Biochemist: The site on this HPt domain-containing protein from an Acidobacteriota bacterium mixes greasy side chains with acidic and basic ones. How does a binder cover the grease without stranding a charge? Ours is a 94-residue minibinder.

The target sequence: MRGRKTLDAQALLATVDGDKEFLRRLVDLFFESCPGYLSEMRDSIARGHREGFCKAAHALKGGLGALHADASFDPALQMERIGREGNLAEAGQLQTVLEQELELLRPALTDLAERGAG

The starting design: SKEIKKLKKQRLRLLRFMKKQAKIKKENNEDLDDDDFEFPDDEELEELSDDEQEFIANNFNKKVDKAVKEMIKKLFKELEEKLKKIKKKKKKNQ

Backbone model:
């Protein structure tokens, strides 16, 4: 079982070479895209579109991995697996978990991008 | 100029970020192509022309996840637009 950190701040800062302006822009772009991925996943559950669901979950997982957001990454990975191999009927509860983790992630990323600015 | 130099440094930051994301993808997914192109070090990157840096960015494009690729494409587009505006403003002032 992973440590379930909302954010591995040290790993993320190393990935961006400590560049807080660059990090802030990455964070802005990621959260600009999140509503679209989440909407596509919910629509796909409602319509039974496994391929669309899997593609959106895969994209969100990739972005969370790049941000070292372990707690959000795990449910996104599980949703991708459901899209490939599972029953979409089970995805709704997991998407709720993912959305809760994303709510924790946003302030953590914002704080990290602001705390070392300067 | 200072502004052009700053934007080119930001472009280099983006290229280094792309390299690190490709390494993460390789560690998580061993089904990568056999292309043995090595990403230049930071000093070598600074010596490359604008066209060469764009070429390198395109060669690593397939080695990162789609969502990461889309973020990188947007950032690269923003940087190139800023560079074009500065060059256009500079030409007008001459």
């Amino acid at each position: 079982m992973r440590g379930r950190k909302t954010l591995d701040a040290q790993a993320l800062l190393a990935t961006v070479d400590g560049d807080k302006e660059f990090l802030r822009r990455l964070v802005d772009l990621f959260f600009e895209s999140c509503p679209g991925y989440l909407s596509e996943m919910r629509d796909s559950i409602a319509r039974g579109h496994r391929e669309g669901f899997c593609k959106a979950a895969h994209a969100l997982k990739g972005g969370l991995g790049a941000l070292h957001a372990d707690a959000s990454f795990d449910p996104a990975l599980q949703m991708e697996r459901i899209g490939r191999e599972g029953n979409l009927a089970e995805a709704g509860q997991l998407q709720t978990v993912l959305e809760q983790e994303l709510e924790l992630l946003r302030p953590a990323l914002t704080d990290l991008a602001e705390r070392g600015a300067g | 100029s200072k502004e052009i130099k700053k934007l080119k440094k930001q472009r280099l930051r983006l290229l280094r970020f792309m390299k690190k994301q490709a390494k993460i993808k390789k560690e998580n997914n061993e089904d990568l192509d056999d292309d043995d192109f090595e990403f230049p070090d930071d000093e070598e990157l600074e010596e490359l022309s604008d066209d060469e840096q764009e070429f390198i960015a395109n060669n690593f494009n397939k080695k990162v996840d789609k969502a990461v690729k889309e973020m990188i494409k947007k950032l690269f587009k923003e940087l190139e637009e800023k560079l074009k505006k500065i060059k256009k403003k500079k030409k007008k002032n001459q």

Structural biologist: Every structure and change in binding here is predicted, not measured. The binder starts with helix 1 against the target's T15, F22 and acidic loop residues D17 and D19, and helix 4 against R25, L26, L29 and F30. Each trial builds on the best design so far and is compared with it.

Biochemist: Is predicted binding enhanced by R13E with K20L, both in helix 1?

Structural biologist: No, greatly diminished. The binder's R13 forms salt bridges with the target's D17 and D19 and rests on F22. Its K20 pairs with D17, touches T15 and hydrogen-bonds to the A14 backbone. The variant has no reliable placement. Removing two positive charges and adding a negative one beside an acidic loop probably explains that, though I can't divide the blame.

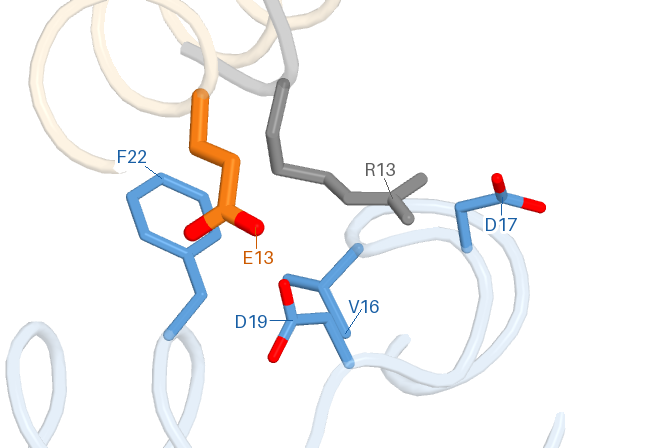
R13E near the target's D17, D19 and F22, with the old side chain gray, the new one orange and target residues blue, as in all close-ups. In every panel, a dashed line is a polar contact in that particular model; the text counts only contacts that most of the models share.

Biochemist: How would L75E, in helix 4, change the interaction?

Structural biologist: It is predicted to weaken it. The binder's leucine nestles among the target's F22, R25, L26 and L29, and with glutamate the docking becomes uncertain. Even with R25 nearby, stripping water from a carboxylate in that greasy patch is probably too costly.

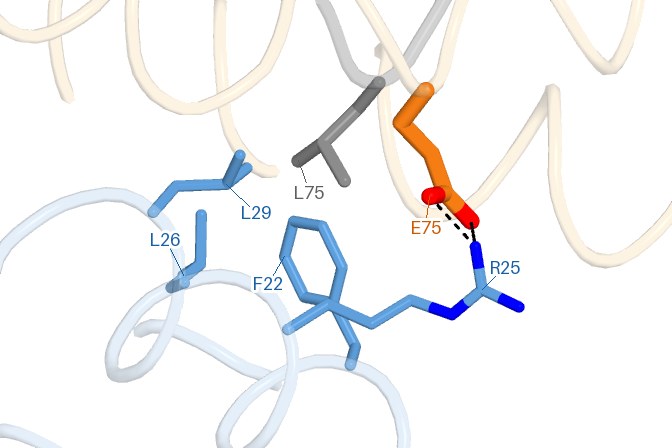
L75E with the target's F22, R25, L26 and L29.

Biochemist: Is F17K, in helix 1, better, worse or a tie?

Structural biologist: Far worse, by prediction. The binder's ring lies against the target's T15, V16, F22 and L26, and the lysine variant finds no convincing fit. A flexible, charged chain likely can't replace that broad nonpolar face.

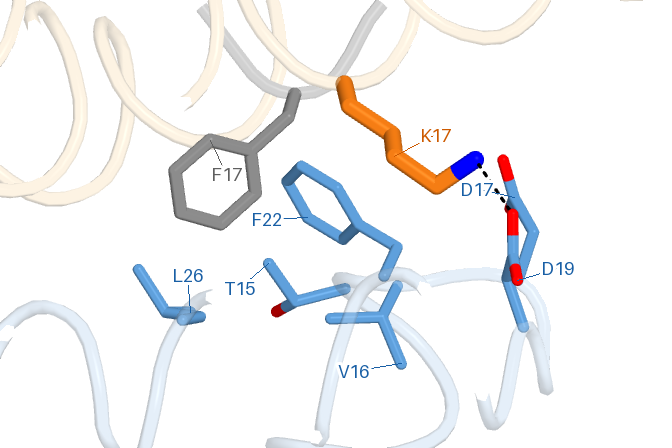
F17K with the target's T15, V16, F22 and L26.

Biochemist: Does M71Q, in helix 4, tend to improve or spoil binding?

Structural biologist: It tends to spoil it in the model. The binder's methionine leans on the target's F30, while glutamine leaves the arrangement in doubt. The two are similar in size, so the amide's polarity is the likely trouble.

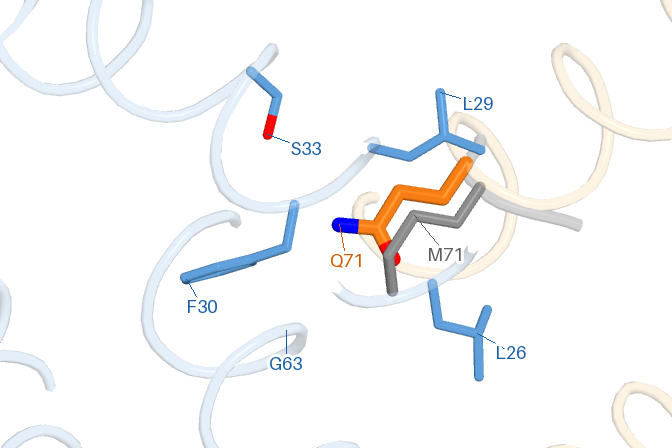
M71Q with the target's L26, L29 and F30.

Biochemist: Can I order K6R, in helix 1, without worrying about losing binding?

Structural biologist: Yes, predicted binding holds steady. The binder's lysine has no lasting contact here, and arginine makes a salt bridge to the target's E21. An exposed ion pair may gain little over contact with water. We keep the starting design.

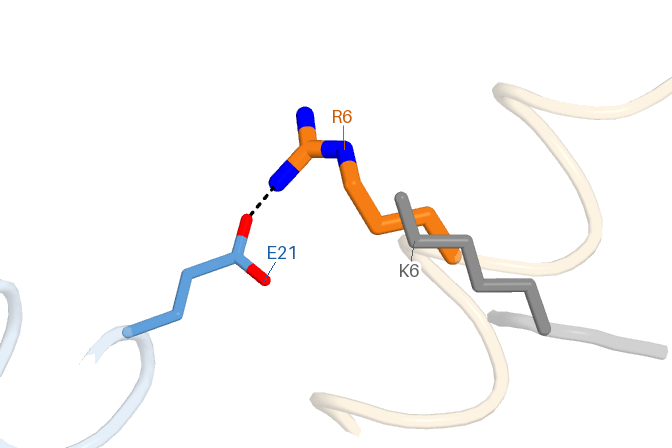
K6R with the target's E21.

Biochemist: Is predicted binding enhanced by I24K in helix 1 with A67G in helix 4?

Structural biologist: Yes, enhanced. The binder's I24 has no steady partner, whereas lysine hydrogen-bonds to the target's G65 backbone. Position 67 goes from resting on the target's A59 to grazing A59 and Y37, and the binder's L75 loses touch with L26. The new bond or the extra room could be responsible. Both replacements enter the best design so far.

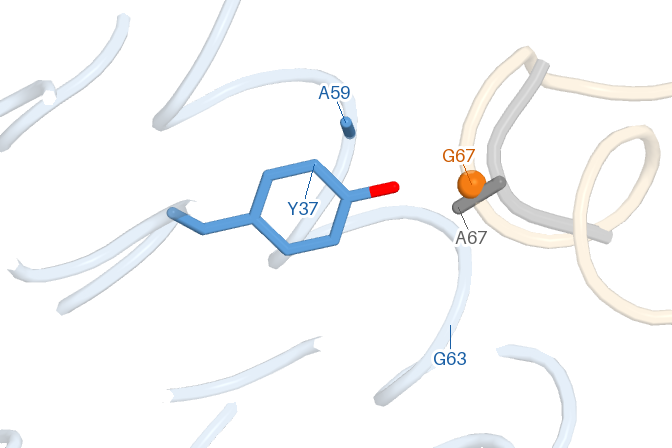
A67G with the target's Y37, A59 and G63.

Biochemist: How would R13E with R16K, in helix 1, change the interaction?

Structural biologist: It is expected to weaken it. The binder's E13 still touches the target's D19 and F22, but loses arginine's salt bridges and puts like charge beside D19. K16 drops the bridge R16 makes to D17. Elsewhere the binder's K9 pairs with D19 and M71 reaches L26, apparently without making up the loss. Repulsion is a plausible cause, though this pair doesn't isolate it.

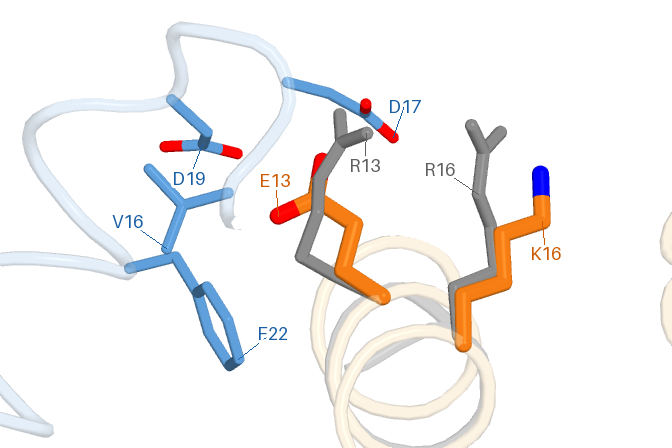
R13E and R16K with the target's D17, D19 and F22.

Biochemist: Better, worse or tie for R16I in helix 1 with E70D in helix 4?

Structural biologist: Better, as predicted, so both go into the best design so far. The binder's I16 only brushes the target's D17, giving up the salt bridge. Meanwhile, where E70 hardly meets the target's Y37, the shorter aspartate hydrogen-bonds to it. Neither replacement can take sole credit, but the bridge from position 16 seems dispensable here.

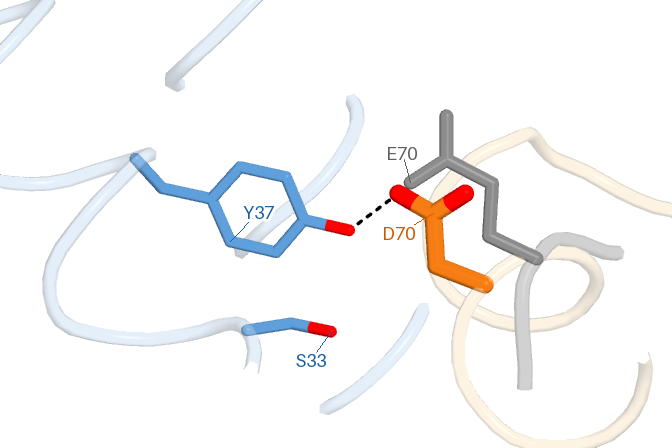
E70D with the target's S33 and Y37.

Biochemist: Does R13T alone tend to improve or spoil binding?

Structural biologist: It is predicted to spoil it badly. Without the binder's arginine spanning the target's D17, D19 and F22, no dependable complex emerges. Threonine is short and neutral, which suggests that merely avoiding repulsion isn't enough.

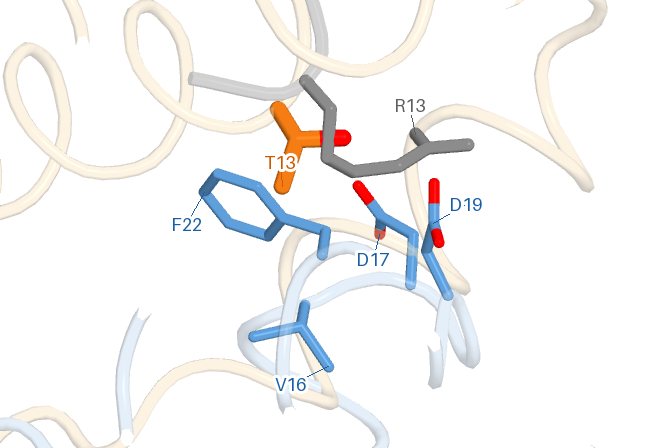
R13T laid onto the earlier design's pose, with the target's D17, D19 and F22.

Biochemist: Can I safely order G67A with K74R, both in helix 4?

Structural biologist: No, predicted binding drops sharply. The binder's G67 skims the target's Y37, A59 and G63, while K74 lies on L29 and pairs with E32. The variant has no trustworthy placement. The added methyl or the broader guanidinium might crowd the fit, but the starting design accommodates alanine, so I can't simply blame that.

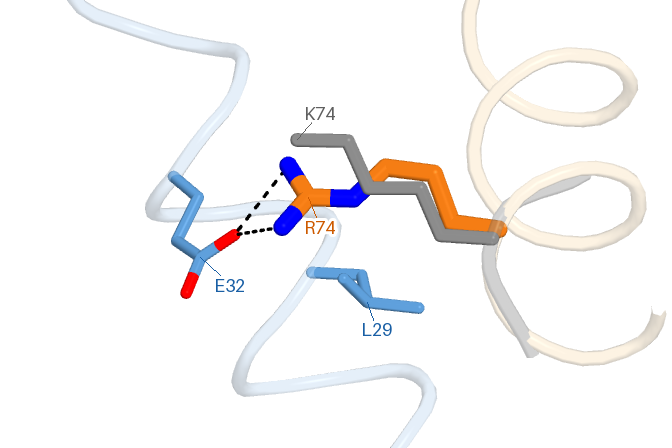
K74R with the target's L29 and E32.

Biochemist: Is predicted binding enhanced by I72M, in helix 4?

Structural biologist: No, much diminished. The binder's isoleucine has no regular contact, and methionine reaches the target's L26 and L29. The binder's F17 also gains V16 and A66, and its D31 meets H58. But hydrogen bonds vanish from its Q10 to E21, and from K20 and K24 to the backbones of T15 and G65. I infer that the extra packing shifts helix 1 off its polar anchors.

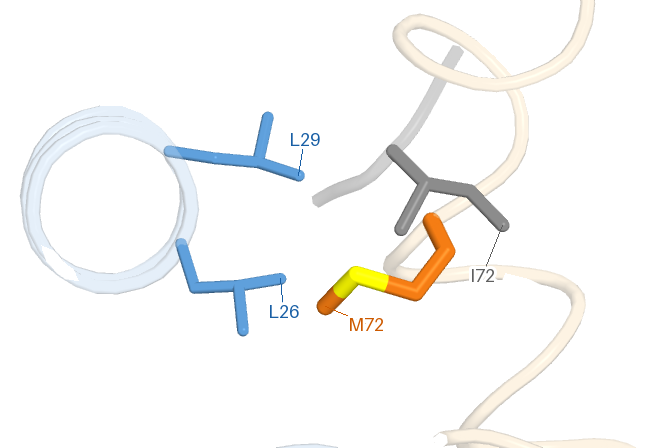
I72M with the target's L26 and L29.

Biochemist: How would K89N, near the end of helix 4, change the interaction?

Structural biologist: It likely wouldn't change it, according to the prediction. Neither residue engages the target, and although the binder's L75 loses contact with the target's R25, that seems to matter little. Lysine stays.

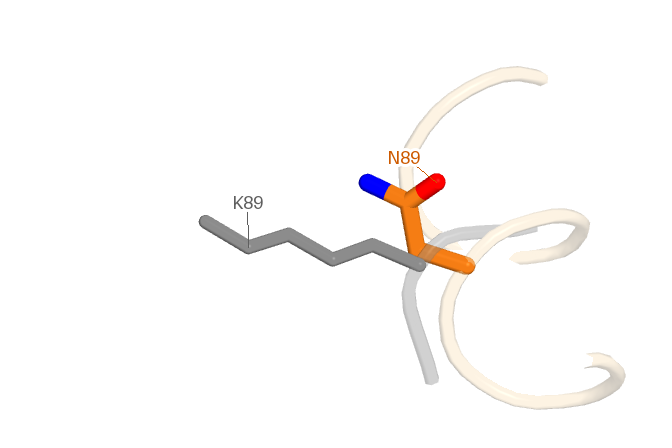
K89N, with the old binder laid onto the new pose and no target residue close enough to draw.

Biochemist: How would you tag R13V: better, worse or tie?

Structural biologist: Far worse, computationally. The binder again loses its links to the target's D17, D19 and F22, and has no settled position. Valine is greasy, but probably too short to cover F22, and it offers the aspartates nothing.

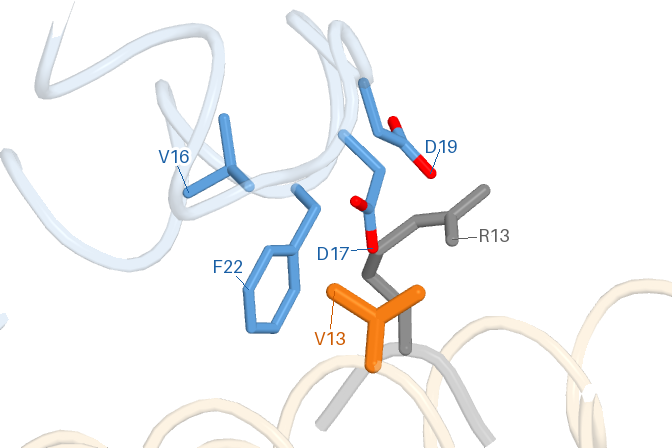
R13V laid onto the earlier design's pose, with the target's D17, D19 and F22.

Biochemist: Does Q21R, in helix 1, tend to improve or spoil binding?

Structural biologist: It spoils predicted binding severely. The binder's glutamine sits against the target's A66, and with arginine the docking is unresolved. That small nonpolar surface may offer neither room nor a partner for a long, charged side chain.

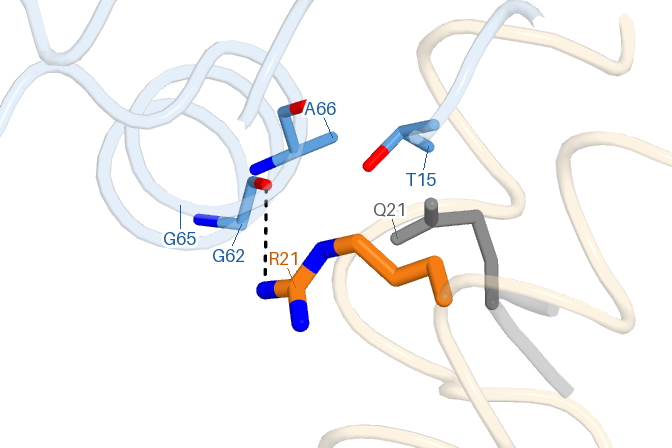
Q21R with the target's T15, G62, G65 and A66.

Biochemist: Can I order A57F, in helix 3, without fear of losing binding?

Structural biologist: Yes, binding is predicted to improve, and this becomes the best design so far. Neither alanine nor phenylalanine keeps any contact with the target, so the contacts don't explain it. An effect on the binder's own fold is only a guess.

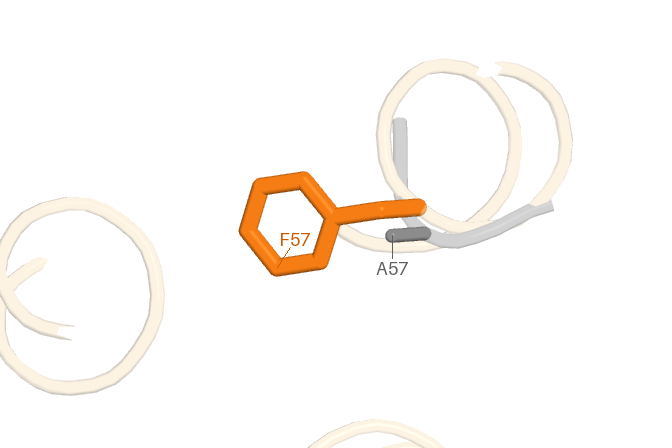
A57F, with no target residue close enough to draw.

Biochemist: Is predicted binding enhanced by L14W in helix 1 with L79D in helix 4?

Structural biologist: No, strongly diminished. The binder's W14 touches the target's F22 just as leucine does, and D79 gains a salt bridge to R25 where leucine has no stable contact. Those contacts don't account for the drop. Tryptophan's bulk or aspartate's poor fit to a helix might.

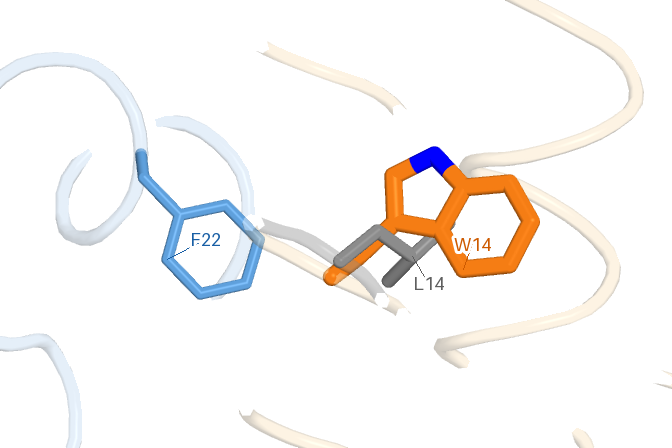
L14W with the target's F22.

Biochemist: How would G67F with V68N, in helix 4, change the interaction?

Structural biologist: It would weaken it greatly, going by the prediction. The binder's G67 passes lightly over the target's Y37, A59 and G63, and V68 over G62, G63 and A66. The variant has no credible docked position. Those target glycines invite a close approach, which a large ring or a polar amide could each frustrate.

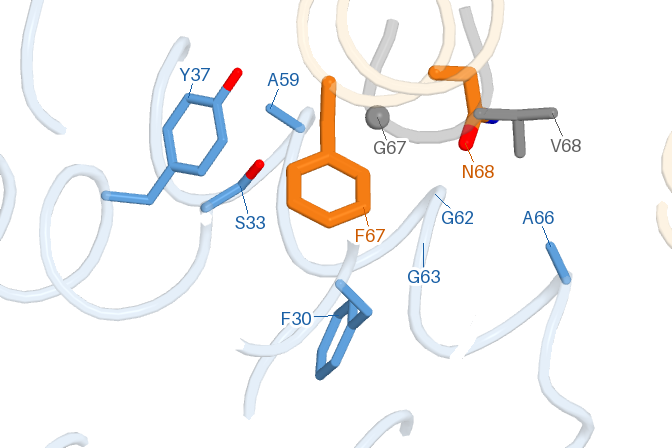
G67F and V68N with the target's Y37, A59, G62, G63 and A66.

Biochemist: Better, worse or tie for Q10L in helix 1 with K90A in helix 4?

Structural biologist: A predicted tie, so neither is kept. The binder's position 10 trades a hydrogen bond to the target's E21 for packing against E21 and F22, perhaps an even exchange. Position 90 stays clear of the target either way.

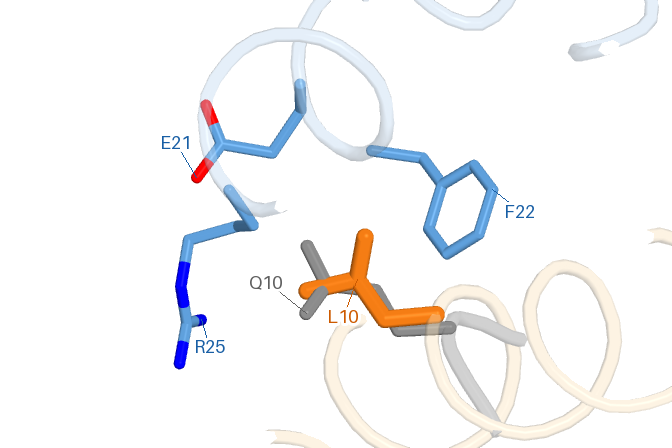
Q10L with the target's E21, F22 and R25.

Biochemist: Which design comes out best overall?

Structural biologist: The one carrying R16I, I24K, A57F, A67G and E70D. It is predicted to bind far better than the start, with a confidently modelled interface.

Its sequence: SKEIKKLKKQRLRLLIFMKKQAKKKKENNEDLDDDDFEFPDDEELEELSDDEQEFIFNNFNKKVDKGVKDMIKKLFKELEEKLKKIKKKKKKNQ

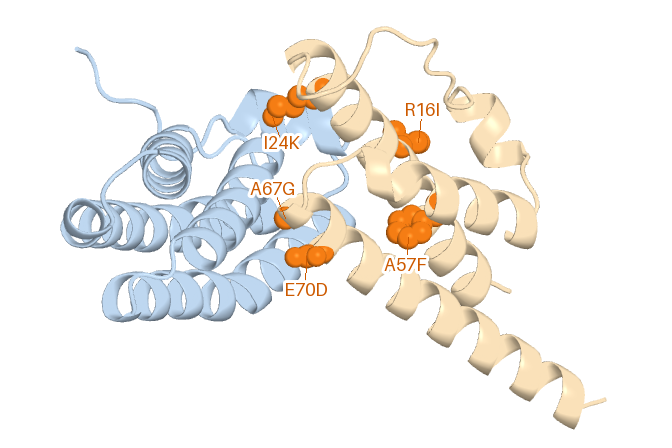
The whole final complex, with the target pale blue, the binder pale orange and side chains that differ from the start as orange spheres.

Biochemist: So what does this target want from a binder?

Structural biologist: The predictions favor a nonpolar center, with the binder's F17, M71 and L75 covering the target's F22, L26, L29 and F30, and L14 alongside. They favor a long, positive side chain at binder position 13, where arginine meets both D17 and D19.

Around that center, the best design pairs its K20 with the target's D17 and E78 with R25, and lays K74 on L29. Its K20 and K24 hydrogen-bond to target backbone, and D70 to Y37, though none of these is tested alone. Glycine at binder position 67 and glutamine at 21 appear to suit the close approach to the target's A59 and A66.

The predictions argue against polar or charged residues in the center, short or acidic ones at 13, arginine at 21 and probably bulk at 67. They also caution against chasing new contacts, since an added salt bridge may bring nothing and added packing can come at the cost of existing hydrogen bonds.